# A minibinder interface on a streptococcal GNAT-family acetyltransferase

A proline in the loop just beyond a helix was the most distinctive residue of this site on a GNAT-family acetyltransferase from Streptococcus. Nearby lay several arginines and a small hydrophobic patch, all faced by a 79-residue minibinder. Every statement about binding here rests on computed assessment of predicted structures, not on measurement.

Target sequence: MIRPARLSDCTQLVPLYADLGYPMEAAEIREILRNLLAQPDYAFLVMEEENQLLGFIVHTKLYFVERRGSYHRILALVVAKEHRHKGVATALVNAVKESAQRDGSKALALNSGINEQRRGAHAFYEQYGFEKGTFGFAYSLD

Starting binder sequence: GVEEVLRQLTPAERELAELSVPIVKNYFRAGRPLRPAFARVADVLADLRTGNFGPEPRRRETRRLVWRAVELKVAELRQ

Predicted complex (target, then binder):
Amino acid sequence: MIRPARLSDCTQLVPLYADLGYPMEAAEIREILRNLLAQPDYAFLVMEEENQLLGFIVHTKLYFVERRGSYHRILALVVAKEHRHKGVATALVNAVKESAQRDGSKALALNSGINEQRRGAHAFYEQYGFEKGTFGFAYSLD
Amino acid sequence: GVEEVLRQLTPAERELAELSVPIVKNYFRAGRPLRPAFARVADVLADLRTGNFGPEPRRRETRRLVWRAVELKVAELRQ
Repeated sequence: MIRPARLSDCTQLVPLYADLGYPMEAAEIREILRNLLAQPDYAFLVMEEENQLLGFIVHTKLYFVERRGSYHRILALVVAKEHRHKGVATALVNAVKESAQRDGSKALALNSGINEQRRGAHAFYEQYGFEKGTFGFAYSLD
Repeated sequence: GVEEVLRQLTPAERELAELSVPIVKNYFRAGRPLRPAFARVADVLADLRTGNFGPEPRRRETRRLVWRAVELKVAELRQ
């Protein structure tokens, strides 16, 4: 079952955050959930079976500048190592696609980092039907 | 007011209110309909079903109090 994340999910999210490449304590994840779940356009979805979290996907609605309309950007996707190759990632992306279609959005987008622990994610996204696009640039303000 | 309601909640219960109230505030200030905000509050309160929030009568009261805090906040915002 795919559902919105809850504050109590923070404990089970610890190993999933580690699998995503960003290990952190449950208390910090709880604060991230509190911030994201309060935002109108953000969604944090988990796939749960038998009280286990199999994976999660986070996305937000954005609007185009160059034309009318909106799209959803996938900000994170992870599947627990022990539950890979069981269609969990596809089900999570399908949930985002369905949400985007319901609100009239025109596209899904994401940036997938080079050298992230999830390098196999590039292959998944291409197989799903995403097209590689342009470069992403970042400037740290630390 | 909202603070009076929050005083009736334990620290764990208060976390639910302290997420639920900003949800409606943020939707309101963004000019969005509040029905989706209320749906998100209901999702927040799903923790009462599975969490360490005491027996069923207390959990019903907690749900009522959180919704009261939300309603008070909406009323404040609409002034």

Each mutant was built from and compared with the baseline, the best design up to that point, and its mutations were carried forward only where stated. Mutated residues always belong to the binder, and their contact partners to the target.

## Helices 2 and 3 of the binder

Leu19Met/Ile23Leu altered helix 2, where Leu19 lay against the target's Leu7, Arg34, Leu37 and Ala38, and Ile23 against Ala38. The predicted effect was strongly negative. No reliable binding mode emerged despite the conserved hydrophobicity, suggesting that side-chain shape mattered at one or both positions.

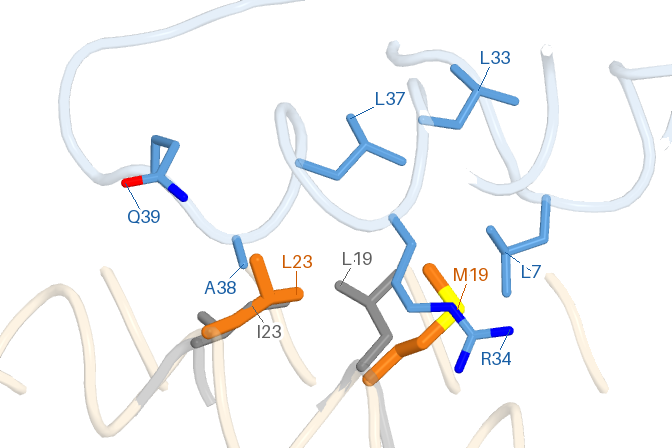
Leu19Met/Ile23Leu overlaid on the baseline pose near Leu7, Arg34, Leu37 and Ala38, with old side chains gray, new ones orange and target residues blue. Each close-up shows one of several predicted models, with close polar atoms joined by dashes; only those that persist from model to model count as bonds in the text.

In Glu15Arg/Asp47Asn, the original Glu15 formed salt bridges with Arg30 and Arg34, while Asp47, on helix 3, touched Arg6 and Ser8 and hydrogen-bonded to Ser8 and the Leu7 and Ser8 backbone. This mutant was predicted to bind far more weakly. Its placement was uncertain, plausibly because both acids were lost beside target arginines and a repelling charge was added.

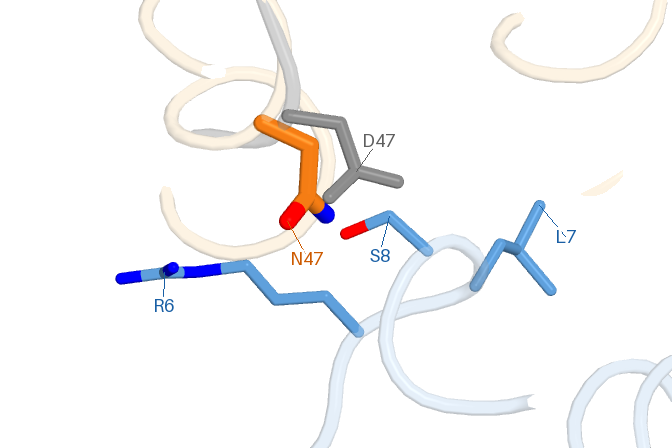
Asp47Asn superimposed on the baseline pose beside the target's Arg6, Leu7 and Ser8.

Ile23Val/Tyr27Asn/Arg49Asp changed the isoleucine on Ala38, a tyrosine that touched Pro40 and hydrogen-bonded to its backbone, and an arginine near the like-charged Arg6. It was expected to be a weaker binder. Val23 only grazed Leu37 and Ala38, Asn27 touched Pro40 without the hydrogen bond, and Asp49 had no stable partner. The binder's Glu15 gained packing against Leu7 and Arg34, but its Arg40 lost hold of Pro40, so the smaller side chains may have loosened that end.

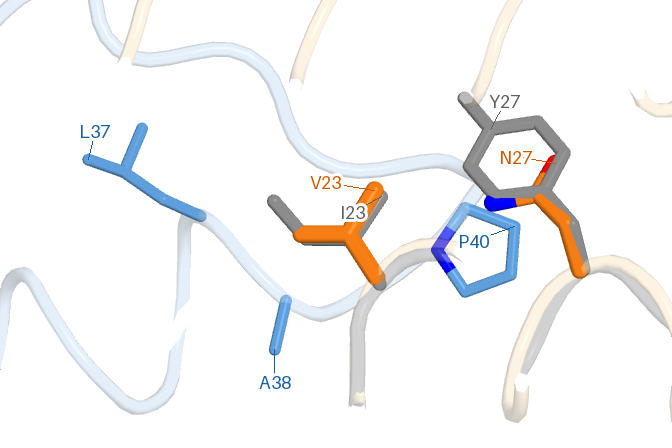
Ile23Val/Tyr27Asn with the target's Leu37, Ala38 and Pro40.

Pro22Tyr/Ala46Glu/Asp47Asn replaced a proline that scarcely reached Ala38, an alanine resting on Arg6, and the aspartate bonded to Leu7 and Ser8. A large negative effect was predicted. Tyr22 contacted Ala38 and Glu46 met Arg6 without a salt bridge. Asn47 kept its hydrogen bonds to Ser8 but lost the Leu7 bond and its packing against Arg6 and Ser8, a possible cause.

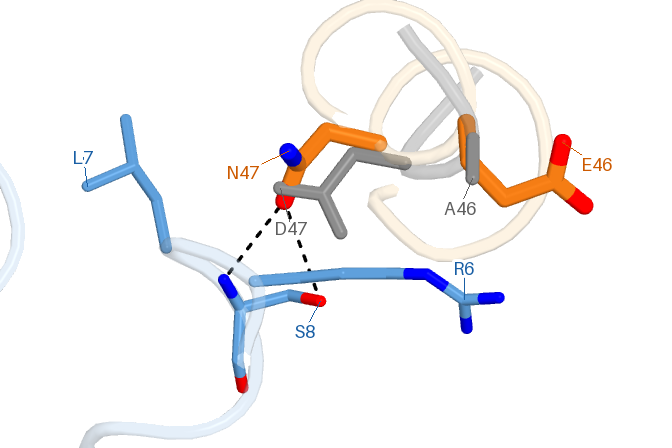
Ala46Glu and Asp47Asn beside the target's Arg6, Leu7 and Ser8.

## The target's helix and Pro40 loop

Leu19Lys/Arg40Phe exchanged the leucine on the hydrophobic patch and the binder's Arg40, which touched Pro40 and hydrogen-bonded to the backbone of Leu37, Gln39, Pro40 and Tyr42. Much weaker binding was predicted, with no dependable complex. Arginine can donate hydrogen bonds to carbonyls exposed at a helix end, whereas phenylalanine cannot, and lysine probably suited the patch poorly.

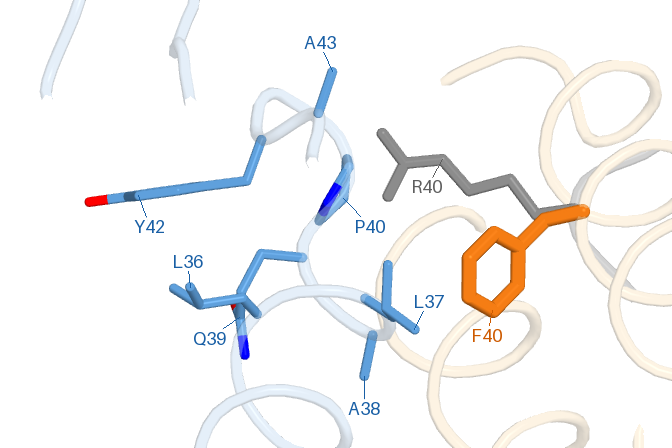
Arg40Phe overlaid on the baseline pose near the target's Leu37, Gln39, Pro40 and Tyr42.

Glu15Ile/Ala46Pro substituted the partner of Arg30 and Arg34 and the alanine against Arg6. The result was expected to be a far weaker binder and could not be placed reliably. Isoleucine cannot form salt bridges, and proline may have distorted helix 3.

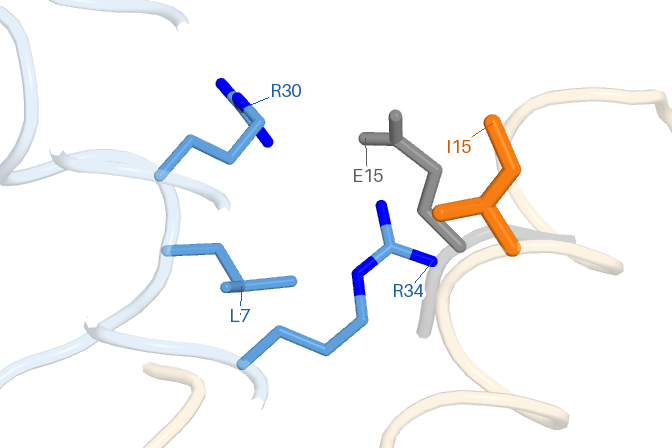
Glu15Ile superimposed on the baseline pose with the target's Leu7, Arg30 and Arg34.

Ile23Phe/Arg40Tyr put aromatic rings in place of the Ala38 contact and the backbone-binding arginine. The predicted effect was markedly negative, and the binding mode was unresolved. Tyrosine's hydroxyl was unlikely to replace a guanidinium group, and phenylalanine may have crowded Ala38.

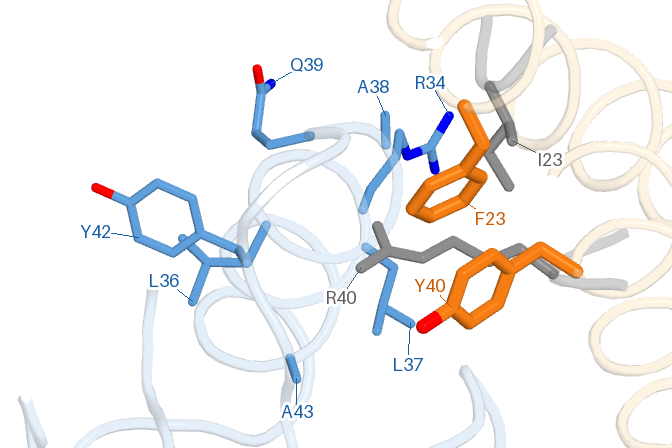
Ile23Phe/Arg40Tyr on the baseline pose near the target's Leu37, Ala38, Gln39 and Tyr42.

## The target's N-terminal segment and the binder's flanking positions

Arg7Ala/Asp43Asn/Arg49Asp changed a helix 1 arginine without a steady partner, an aspartate touching Pro4, and the arginine near Arg6. This mutant was predicted to bind more tightly and became the baseline, with all three mutations retained. Asn43 kept Pro4, reached Arg6 and hydrogen-bonded to the Ala5 backbone, while Ala7 and Asp49 made no lasting contact. The amide's ability to donate a hydrogen bond and relief of repulsion near Arg6 may both have helped, although Arg49Asp had also appeared in a mutant predicted to be weaker.

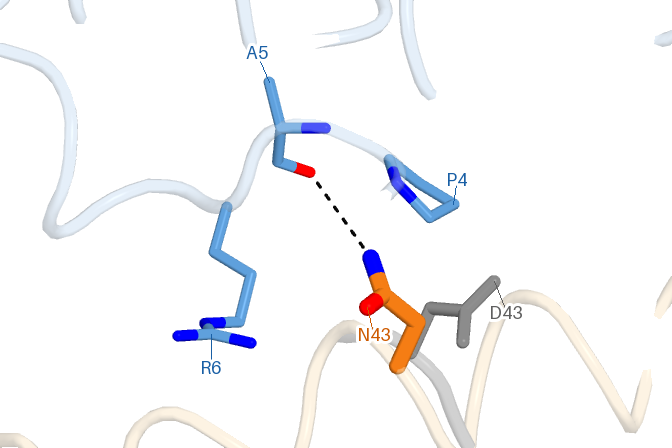
Asp43Asn with the target's Pro4, Ala5 and Arg6.

Leu19Trp/Arg32Tyr/Ala46Gln altered the leucine on the patch, a loop arginine salt-bridged to Asp41, and the alanine on Arg6. It was expected to be a much weaker binder. No credible arrangement was found, perhaps because tryptophan was too bulky and tyrosine lacked the charge to pair with Asp41.

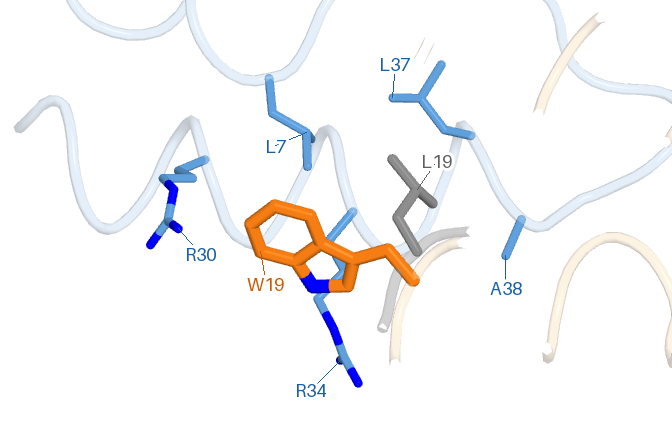
Leu19Trp among the target's Leu7, Arg30, Arg34, Leu37 and Ala38.

Ile23Glu/Tyr27Lys/Arg32Leu replaced the residues meeting Ala38, Pro40 and Asp41, respectively. The predicted effect was negative and large, leaving the complex poorly defined. Placing charges against nonpolar surfaces while removing a salt bridge offered a likely explanation.

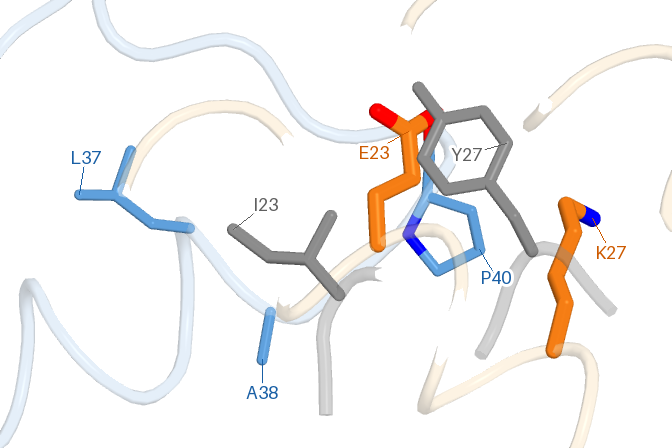
Ile23Glu and Tyr27Lys near the target's Leu37, Ala38 and Pro40.

For Ile23Arg/Arg40Met/Ala46Met, the original residues contacted Ala38, the backbone around Pro40, and Arg6, in that order. Binding was predicted to be far weaker, and no trustworthy orientation emerged. Methionine is long but cannot donate arginine's hydrogen bonds, and Arg23 may have been repelled by the target's Arg34.

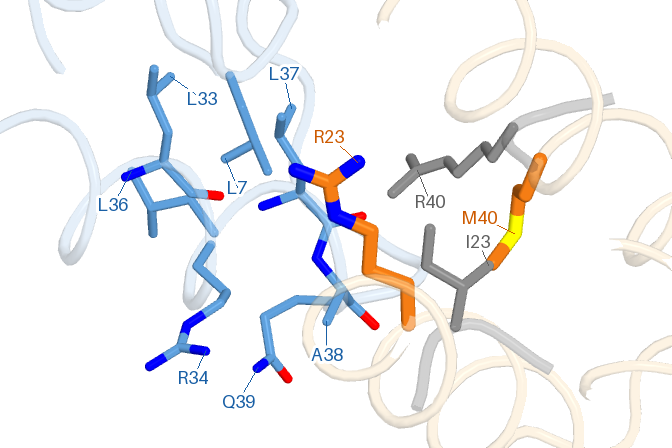
Ile23Arg and Arg40Met overlaid on the baseline pose near the target's Arg34, Leu37, Ala38 and Gln39.

Ser20Ala/Ala46Lys changed a helix 2 serine with no persistent target contact and the alanine against Arg6. The predicted effect was positive, and both mutations entered the baseline. Ala20 remained without a partner, and Lys46 lay against Arg6 despite their like charges. These contacts did not explain the gain, though alanine may have stabilized the helix and lysine's methylene chain may have improved packing.

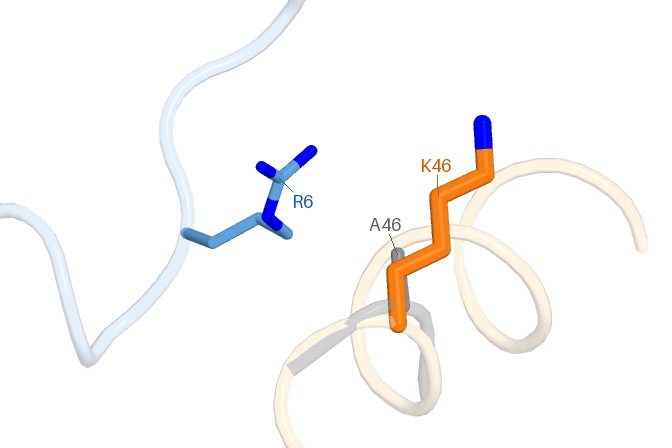
Ala46Lys beside the target's Arg6.

Arg32Thr/Lys46Glu replaced the partner of Asp41 and the new lysine on Arg6. This design was expected to be a much weaker binder. Thr32 lost steady contact, and Glu46 touched Arg6, again without a salt bridge. The binder's Glu15 gained packing against Leu7 and Arg34, and its Asn43 a hydrogen bond to Arg6, but these apparently did not offset the lost Asp41 pairing or any cost of Glu46.

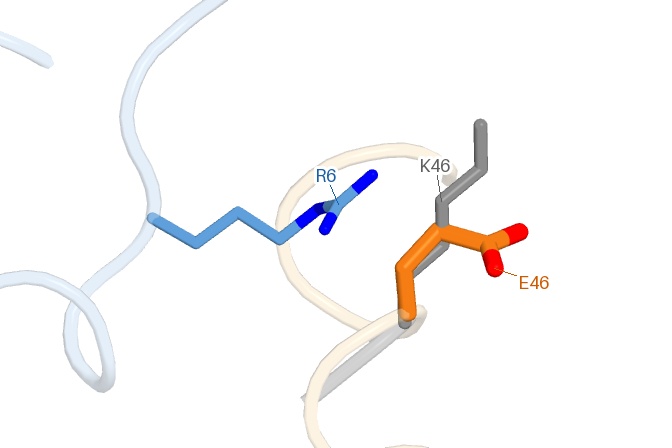
Lys46Glu beside the target's Arg6.

## Charged and nonpolar contacts across the site

Glu15Ile/Asp47Gly removed two acids: in this baseline Glu15 paired with Arg30, and Asp47 paired with Arg6 while bonding to Leu7 and Ser8. A strongly negative effect was predicted, with no reliable placement. Neither replacement could supply those polar interactions, and glycine may also have destabilized helix 3.

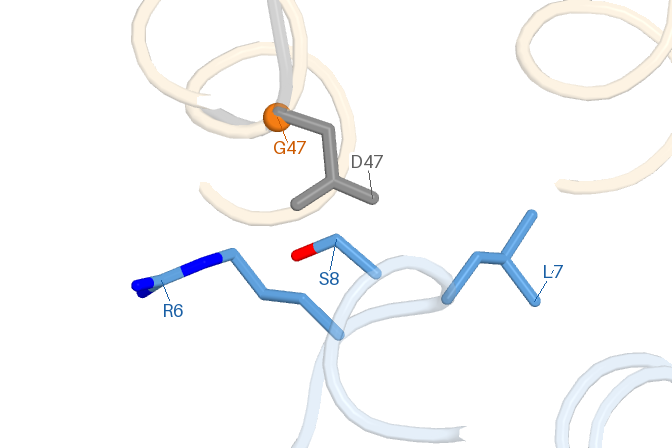
Asp47Gly superimposed on the baseline pose near the target's Arg6, Leu7 and Ser8.

Leu19Ala/Ile23Glu/Asn26Ala altered both aliphatic contacts on the patch and an asparagine that touched Pro40 and hydrogen-bonded to the Ala38 backbone. It was predicted to bind much more weakly. The interface was indeterminate, probably because helix 2 had lost both nonpolar surface and a hydrogen-bond donor.

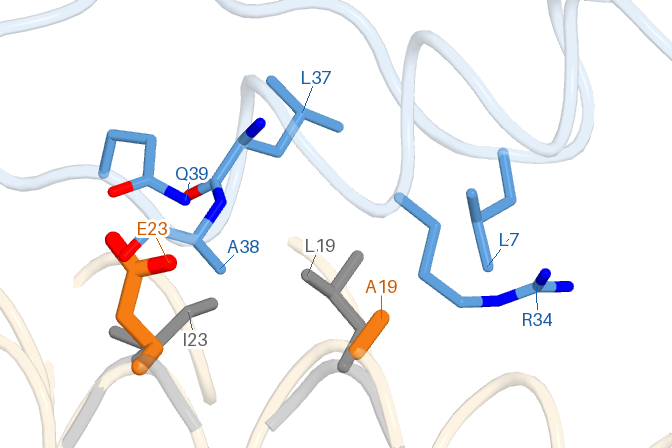
Leu19Ala and Ile23Glu on the baseline pose near the target's Leu7, Arg34, Leu37 and Ala38.

Leu19Ile/Asn26Asp/Arg40Gln substituted the leucine on the patch and the residues bonded to the backbone at Ala38 and around Pro40. A far weaker binder was expected, and its position remained doubtful. Isoleucine branches differently from leucine, aspartate cannot donate to a carbonyl, and glutamine is shorter than arginine, so any of them could have contributed.

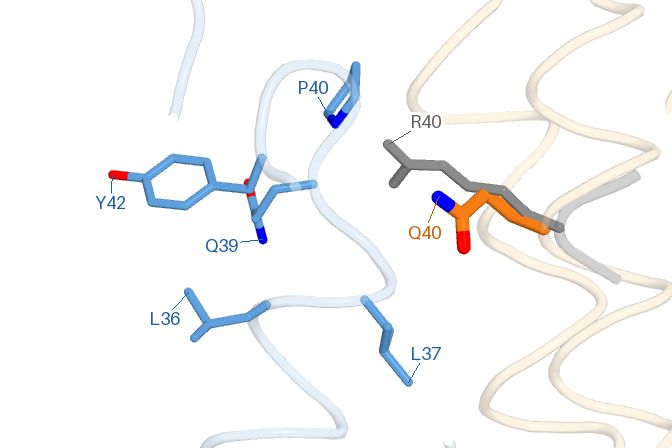
Arg40Gln near the target's Leu37, Gln39, Pro40 and Tyr42.

Ile23Thr/Asp47Asn changed the isoleucine on Ala38 and the aspartate engaging Arg6, Leu7 and Ser8. The predicted effect was sharply negative, without a convincing complex. Both replacements roughly preserved shape, which suggested that hydrophobicity at position 23, charge at position 47, or both mattered.

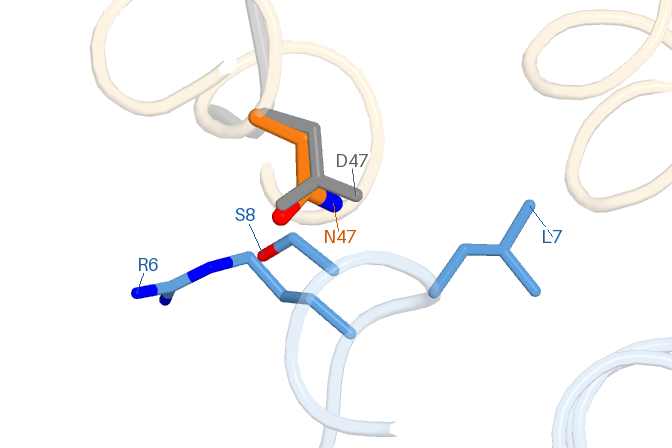
Asp47Asn overlaid on the baseline pose with the target's Arg6, Leu7 and Ser8.

## The complete interface

The best design carried Arg7Ala/Ser20Ala/Asp43Asn/Ala46Lys/Arg49Asp. It was predicted to bind far more tightly than the starting design, with a confidently modelled interface.

Final binder sequence: GVEEVLAQLTPAERELAELAVPIVKNYFRAGRPLRPAFARVANVLKDLDTGNFGPEPRRRETRRLVWRAVELKVAELRQ

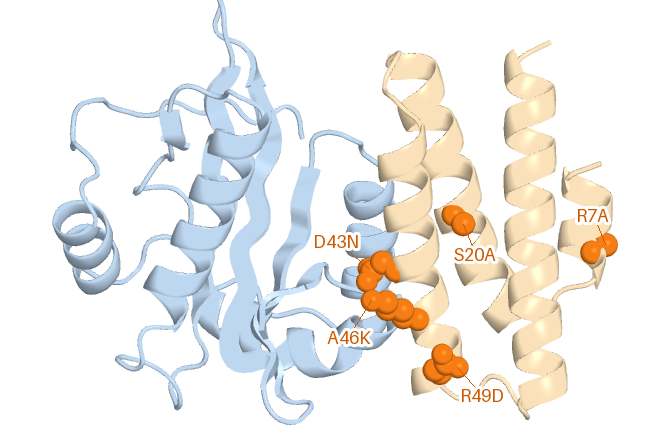
The whole final complex, with the target pale blue, the binder pale orange and side chains that differ from the start as orange spheres.

Because mutations always came in groups, the preferences at individual positions remained inferences. On binder helix 2, the predictions favored Leu19 and Ile23 over the target's hydrophobic patch, an acid at 15 for Arg30, an amide at 26 for the Ala38 backbone, and Tyr27 against Pro40. They also favored arginine at binder position 32 for Asp41, and at 40 for the backbone around Pro40. Along the target's N-terminal segment, they favored Asn43 for the Ala5 backbone, Lys46 against Arg6, and Asp47 for Arg6, Leu7 and Ser8, with no positive charge at 49.

The changes to avoid, by these predictions, were reshaping or charging binder positions 19 and 23, removing the charge at 15, 32, 40 or 47, and placing glutamate at 46. The predicted gains came from mutants that left those anchoring residues intact and adjusted the positions around them.